# Substitutions in a nanobody directed at a bacterial (2Fe-2S)-binding protein

The target is a (2Fe-2S)-binding protein from Sphingobacteriales bacterium UPWRP_1, possibly a single domain of the full protein. The site lies mainly on β-strands and adjoining loops in its N-terminal region. The binder is a 126-residue nanobody (VHH), numbered sequentially rather than by an antibody scheme. All structures and effects on binding described here are computed, not measured.

Target sequence: MDYNWVKIAGSLPEGKELIARNTVAQLLVQGKRLYLANFDGGYYAGDARCPHAGGAMDKGWLNEKGQIVCPLHRFCFNLETGQNTDGEGFSVQTYPIRQLPDGFYIGFPVRKWWFW

Starting nanobody: QVQLVESGGGSVQAGGSLRLSCAASGNIDGISVMGWFRQAPGKEREGVAALDTSTGETYYADSVKGRFTVSLDNAKNTVYLQMNSLKPEDTALYYCAAGQTVIILRSGLLFGSQYWGQGTQVTVSA

In silico complex, binder last:
């Protein structure tokens, strides 16, 4: 998968984290509203709009299983895949976070022309 | 390149108001977030307010919610910070910022890639 990488933050002093562990923050990137999550030192991002009823995922929280919880109806989603974990067929688009020496980046999939 | 020029700083007694202005010029096509930082003596710079330039949505650090209002005049490419009910703790050098990304935290805001102004001093006396 090819990505367009966009810088979201500069480098941090050793031992500092971009957001507190096991929290969710709001992230704005080029007009897109996203959530940013830190689960036990791993960073995850996805669309802020909950696919169920449009709840604000970026105002949600992480449960003990490391799933993001939408605050509106408390549906849970896997941080890596975006798949709902409550048995519904909903999913949220997720985006990789990469830490490089000069900072943190979010990846947006590069659109490819296919036979479709 | 983007240039940012702040104005409107000054001295005021606690409870007073000030309005800061930040005029943006240059190639602003890539700017999707504008906002304000401040730095008090001996403290780290902290983001206090941001505005999404496409939607007009606004974001604030908890320390200024309800007292400060950020706004944008698209015709003049100018962002404002209306500061009401000022406290001595608001004394700082205030910087305008503009860029493509921001992370919004309870403690403040983090801009990813941004342009900065030179700053304008706000002093609030007890």
């Amino acid at each position: 998968m090819d990505y367009n990488w966009v810088k979201i933050a500069g480098s941090l002093p050793e031992g500092k984290e971009l957001i507190a562990r096991n929290t969710v923050a709001q992230l704005l990137v080029q007009g897109k509203r996203l959530y940013l999550a830190n689960f036990d030192g791993g960073y995850y991002a996805g669309d802020a709009r909950c696919p169920h009823a449009g709840g604000a995922m970026d105002k949600g929280w992480l449960n003990e299983k490391g799933q993001i919880v939408c605050p509106l109806h408390r549906f849970c989603f896997n941080l890596e895949t975006g798949q709902n974990t409550d048995g519904e067929g909903f999913s949220v688009q997720t985006y990789p976070i990469r830490q490089l020496p000069d900072g943190f980046y979010i990846g947006f999939p590069v659109r490819k022309w296919w036979f479709w | 390149q983007v240039q940012l020029v702040e104005s409107g700083g000054g001295s005021v007694q606690a409870g007073g108001s000030l309005r800061l202005s930040c005029a943006a010029s240059g190639n602003i096509d890539g700017i999707s977030v504008m906002g304000w930082f401040r730095q008090a003596p001996g403290k780290e710079r902290e983001g206090v307010a941001a505005l999404d330039t496409s939607t007009g949505e606004t974001y604030y650090a908890d320390s200024v919610k309800g007292r400060f209002t950020v706004s944008l005049d698209n015709a003049k490419n100018t962002v404002y910070l209306q500061m009401n009910s000022l406290k001595p703790e608001d004394t700082a050098l205030y910087y305008c910022a503009a860029g493509q990304t921001v992370i919004i935290l309870r403690s403040g805001l983090l801009f990813g890639s941004q342009y900065w102004g030179q700053g304008t001093q706000v002093t609030v006396s007890a």

In the starting model, CDR3 residues Q100 to L105 run alongside the target's Q26–Q30 strand, pairing with its backbone and reaching nearby nonpolar side chains. From the other loops, S32 meets target Q30, Y59 rests against target L28, and E57 forms a salt bridge with target R33. Each design is built on, and compared with, the best one so far, called the baseline.

## 1. Y59S/Q100W

Y59 in CDR2 lies against target L28, while Q100 in CDR3 hydrogen-bonds to target Q30, including backbone to backbone. Y59S/Q100W is predicted to make binding much weaker, and the baseline stands. No reliable complex emerges. Serine may leave the leucine uncovered, and tryptophan may fit poorly beside the polar Q30, but the two effects cannot be separated.

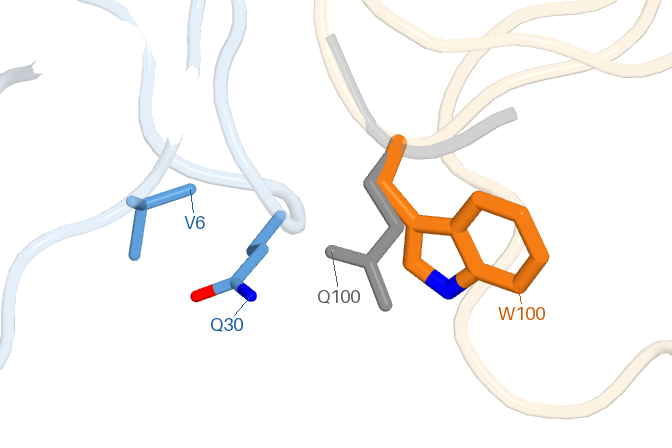
Q100W near target V6 and Q30, with the old side chain in gray, the new one in orange and target residues in blue. Here and below, any dashes link polar atoms that lie close in one sampled model; only those that persist from model to model count as bonds in the text.

## 2. Q100M/I104W

Q100 bonds to target Q30, and I104, further along CDR3, pairs with the backbone of target Q26 while contacting Q26 and L28. In comparison to the baseline, the binder carrying Q100M/I104W shows a large loss of predicted affinity. Its placement is uncertain, and it is set aside. The loss of glutamine's polar amide or the bulk of tryptophan could be responsible.

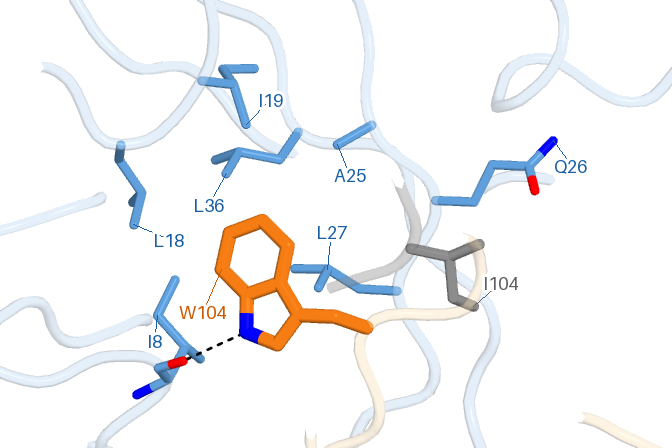
I104W with surrounding target residues, including L18, I19, Q26 and L27.

## 3. D52L

D52 in CDR2 only grazes target L28. Swapping in D52L is expected to leave the nanobody a much weaker binder, so aspartate stays. The model finds no dependable binding mode, which so marginal a contact does not explain. The aspartate may instead support the nanobody's own loop structure.

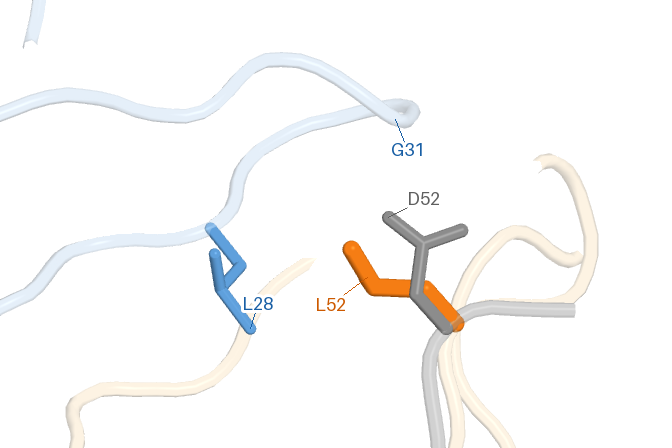
D52L beside target L28 and G31.

## 4. S32T/I104P

S32 in CDR1 contacts target Q30, and I104 contacts target Q26 and L28, with a backbone hydrogen bond to Q26. S32T/I104P is likely a large improvement in predicted binding, and it becomes the baseline.

T32 now reaches target G31 as well as Q30. P104 stays against Q26 but gives up the L28 contact and the hydrogen bond, consistent with proline having no backbone NH. Its ring may stiffen CDR3 in a suitable shape, and threonine's methyl may add packing. Neither substitution can be credited alone.

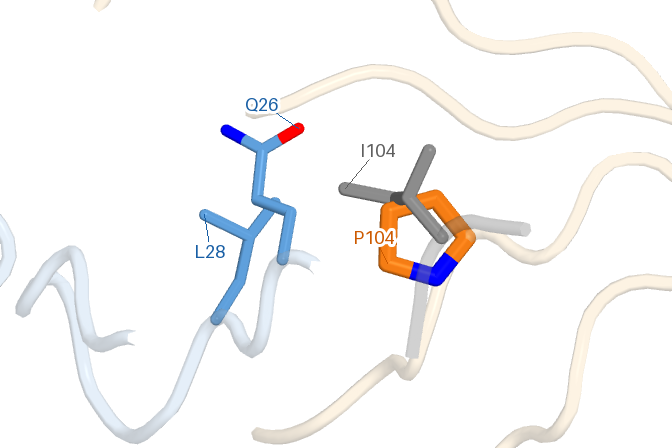
I104P next to target Q26 and L28.

## 5. G112A

G112, late in CDR3, brushes target K7, I8 and A9. Versus the baseline, the G112A variant is probably a far weaker binder in the model, and it is dropped. It cannot be placed with confidence. In this sequence context, even a methyl group may disturb how the loop approaches the K7–A9 strand.

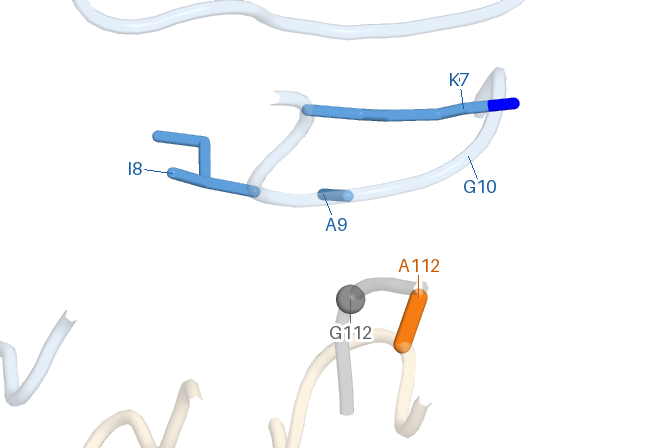
G112A alongside target K7, I8, A9 and G10.

## 6. I103F/P104S

I103 sits among target L18, L27 and L36, and P104 lies against target Q26. I103F/P104S is predicted to make binding much weaker, leaving the baseline unchanged. No well-defined complex results. Phenylalanine may be too large for the leucine cluster, or serine may release the constraint that proline places on the loop.

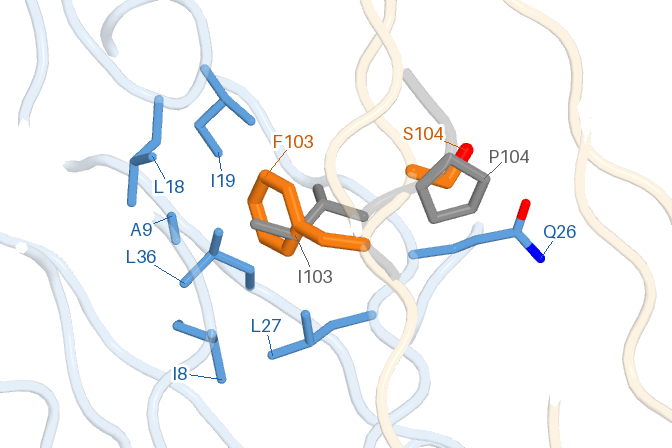
I103F/P104S with target L18, Q26, L27 and L36 among the neighbors drawn.

## 7. V102L

V102 pairs with the backbone of target L28 and also rests against that residue. In comparison to the baseline, the binder carrying V102L shows a gain in predicted affinity, and the substitution is carried forward. L102 keeps both interactions and acquires no new partner. Its longer aliphatic side chain plausibly covers the target leucine more fully without upsetting strand pairing.

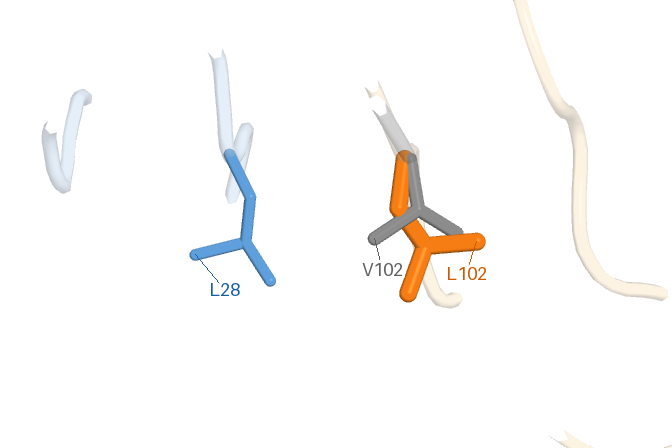
V102L against target L28.

## 8. F111M/S113E

These CDR3 positions flank G112, with F111 skimming target I8 and S113 skimming target K7. Swapping in F111M/S113E is expected to leave the nanobody a stronger binder, and this design becomes the baseline.

M111 lightly contacts target I8, A9 and G10, E113 settles against target K7, and the nanobody's I103 now also reaches I8. Flexible methionine may let the loop sit closer, while glutamate suits a neighboring lysine, although no salt bridge appears. Their individual shares are unknown.

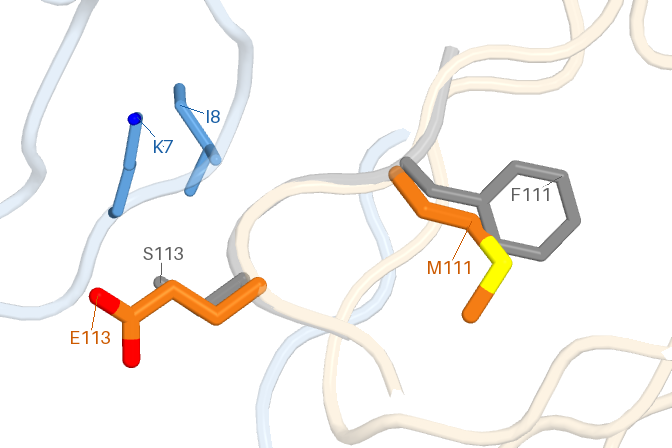
F111M/S113E near target K7 and I8.

## 9. T101V/G112A

T101 lies against target I8 and V29, and G112 now forms a backbone hydrogen bond with I8. T101V/G112A is likely a wash for predicted binding, so the baseline is retained.

V101, similar in shape to threonine, keeps the same neighbors. A112 contacts target K7 and I8 but loses the hydrogen bond, and I103 parts from target I8 and L36. Gains and losses may cancel. Alanine is tolerated here, unlike in design 5, perhaps because of V101 or the substitutions adopted since.

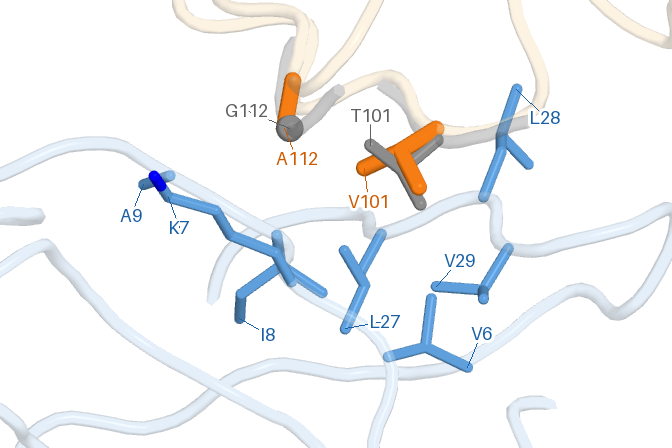
T101V/G112A with target residues including K7, I8 and V29.

## 10. Y59R/G112R

Y59 covers target L28, and G112 bonds to the backbone of target I8. Versus the baseline, the Y59R/G112R variant is probably a far weaker binder by prediction, and it is discarded. Its orientation on the target is unresolved. One arginine replaces an aromatic ring beside a leucine, and the other brings bulk and positive charge near target K7. Either could be unfavorable.

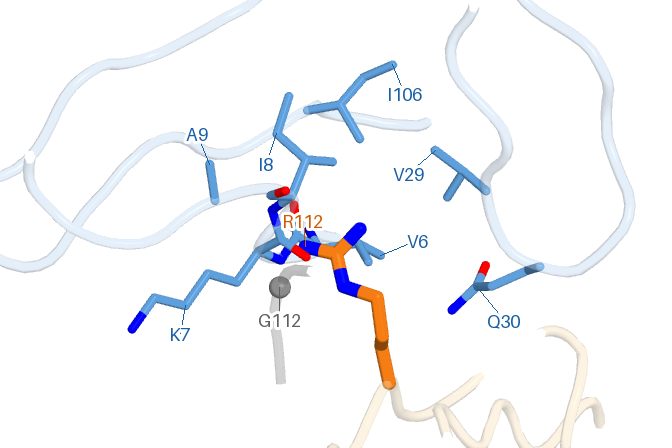
G112R laid onto the earlier design's pose, near target V6, K7, I8 and A9.

## 11. T101Y/I103L

T101 contacts target I8 and V29, while I103 reaches target I8, L18, L27 and L36. T101Y/I103L is predicted to make binding much weaker, and neither substitution is kept. The model yields no trustworthy arrangement. Tyrosine is the more drastic change and may overfill a space that accepts threonine or valine, though this design does not isolate it.

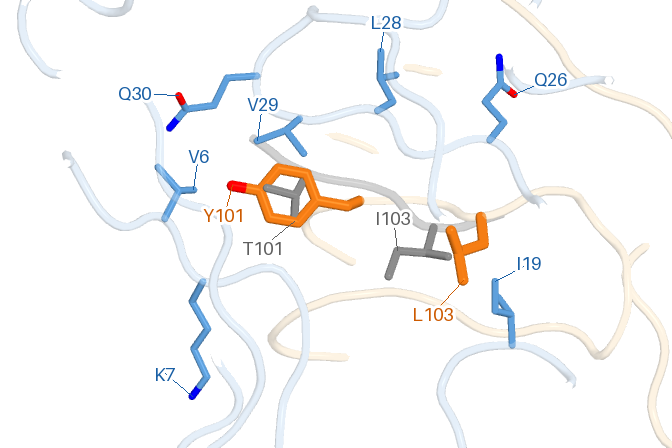
T101Y/I103L with target residues including V6, K7, L28 and V29.

## 12. L102Y/L105Y

L102 pairs with and lies against target L28, and L105 contacts target I19 in a neighboring loop. In comparison to the baseline, the binder carrying L102Y/L105Y shows a large loss of computed affinity and is not pursued. No convincing complex forms. Both partners are aliphatic, and a rigid ring with a hydroxyl may fit one or both less well than leucine.

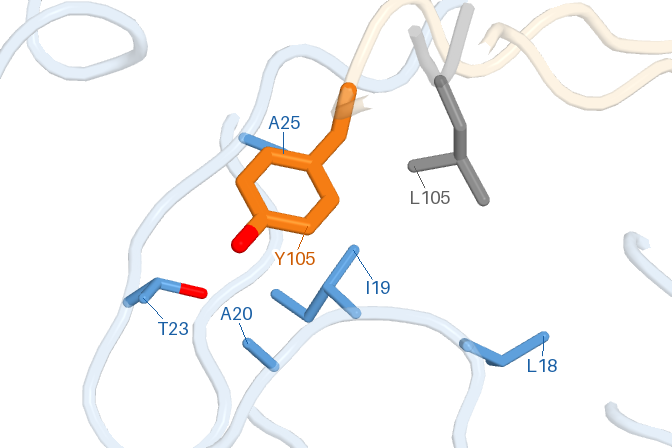
L105Y near target L18, I19, A20, T23 and A25.

## 13. G112M

G112 lies close enough to target I8 for their backbones to hydrogen-bond. Swapping in G112M is expected to leave the nanobody a much weaker binder, so glycine remains. No position on the target is well supported. Together with the alanine and arginine variants, this suggests room for a methyl group at most, and only in some contexts.

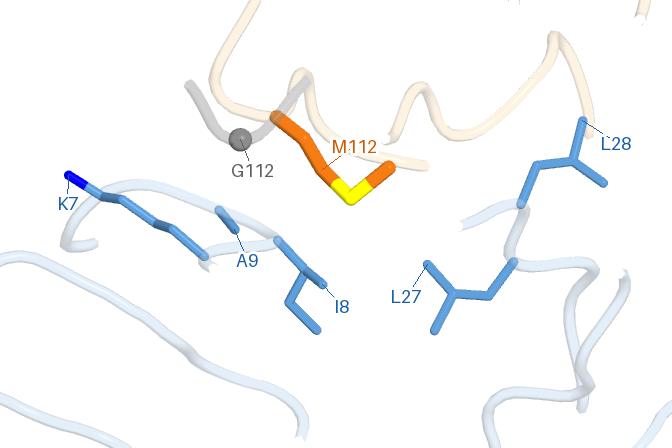
G112M with target K7, I8, A9, L27 and L28.

## 14. Y59T/T101F

Y59 rests on target L28, and T101 sits against target I8 and V29. Y59T/T101F is likely a major setback for predicted binding, and the baseline holds. The complex is too uncertain for contacts to be assigned. The result echoes the earlier aromatic substitution at 101, but also the earlier replacements of Y59, so either change may account for it.

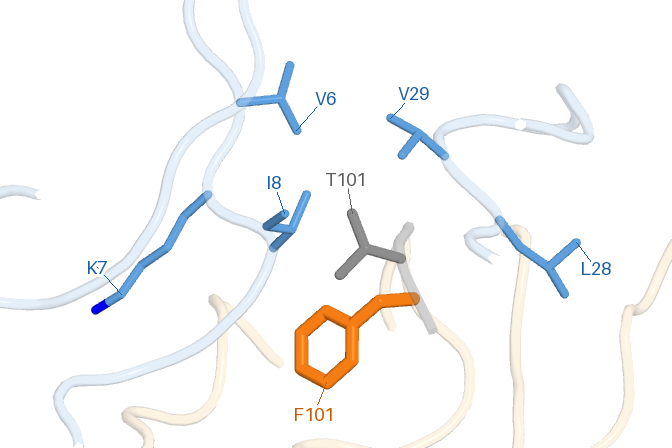
T101F laid onto the earlier design's pose, near target K7, I8 and V29.

## 15. L110K

L110 in CDR3 makes only glancing contact with target A9 and L18. Versus the baseline, the L110K variant is probably an equally good binder in the model, and it is not adopted. K110 skims target L12 and L18, while the nanobody's E113 gains a salt bridge with target K7 that brings no evident net benefit. Position 110 seems peripheral enough to accept a charge.

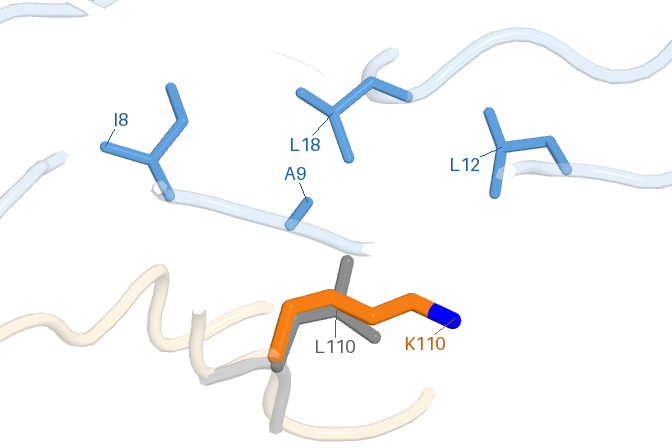
L110K near target I8, A9, L12 and L18.

## 16. D52G/I103R

D52 lies just within reach of target L28, whereas I103 is lodged among target I8, L18, L27 and L36. D52G/I103R is predicted to make binding much weaker, and it is rejected. No reliable binding mode remains. Burying arginine among aliphatic residues should be costly, but design 3 shows that replacing D52 can be damaging by itself.

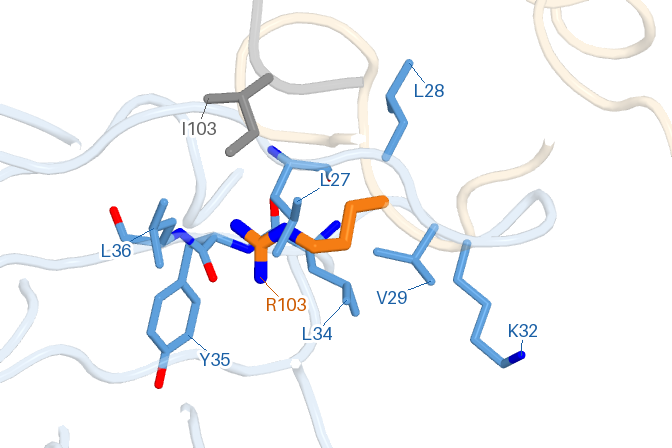
I103R laid onto the earlier design's pose, with target residues including L27, V29, L34 and L36.

## 17. L102W/E113S

L102 bonds to and covers target L28, and E113 lies against target K7. In comparison to the baseline, the binder carrying L102W/E113S shows a large loss of predicted affinity, so both original residues stay. Its position is poorly defined. Since earlier baselines form a complex with S113, tryptophan's bulk is the likelier cause, although losing the glutamate may contribute.

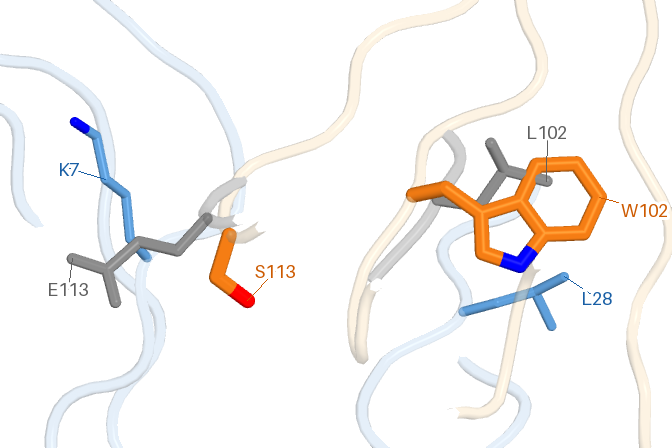
L102W/E113S with target K7 and L28.

## 18. I103L

I103 occupies the nonpolar patch formed by target I8, L18, L27 and L36. Swapping in I103L is expected to leave the nanobody an equally good binder, and isoleucine is retained. L103 keeps the three leucines as partners but no longer reaches I8. The patch appears to accept either isomer, which points to T101Y as the main liability in design 11.

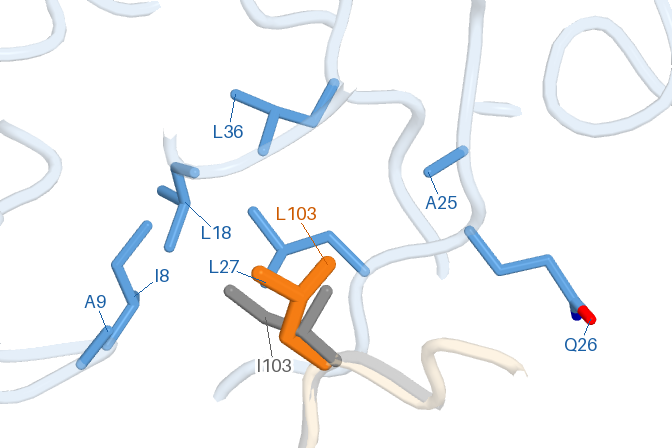
I103L among target residues including I8, L18, L27 and L36.

## The resulting design and the target's preferences

The best design overall is design 8, which carries S32T/V102L/I104P/F111M/S113E. It has a confidently modelled interface and is predicted to bind far better than the starting nanobody.

Final nanobody: QVQLVESGGGSVQAGGSLRLSCAASGNIDGITVMGWFRQAPGKEREGVAALDTSTGETYYADSVKGRFTVSLDNAKNTVYLQMNSLKPEDTALYYCAAGQTLIPLRSGLLMGEQYWGQGTQVTVSA

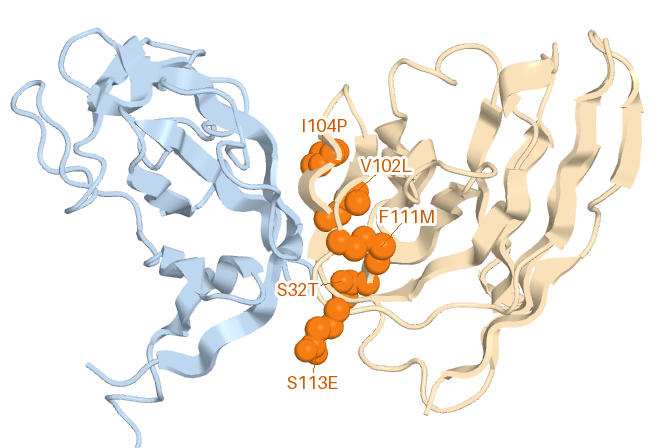
The whole final complex, with the target in pale blue, the nanobody in pale orange and side chains that differ from the start as orange spheres.

The predictions favor a CDR3 that pairs with the target's backbone, through Q100 to target Q30, L102 to target L28 and G112 to target I8. Around these bonds, they favor moderately sized, mostly aliphatic side chains. These are threonine or valine at 101 against target I8 and V29, leucine at 102, isoleucine or leucine at 103 in the target's L18/L27/L36 patch, and leucine at 105 against target I19.

P104 beside target Q26 and T32 beside target Q30 are favored as a pair, as are M111 and E113 along the target's K7–G10 stretch. Position 110 tolerates lysine. D52 is best kept, and so are Y59 and Q100, although those two are only ever replaced alongside other residues.

The predictions disfavor bulk at 112, where even alanine depends on context, and caution against a positive charge at 103. Every design that introduces an aromatic residue at positions 100–105 is predicted to bind much more weakly. Each also carries a second substitution, so this is a consistent trend rather than a rule for any single position.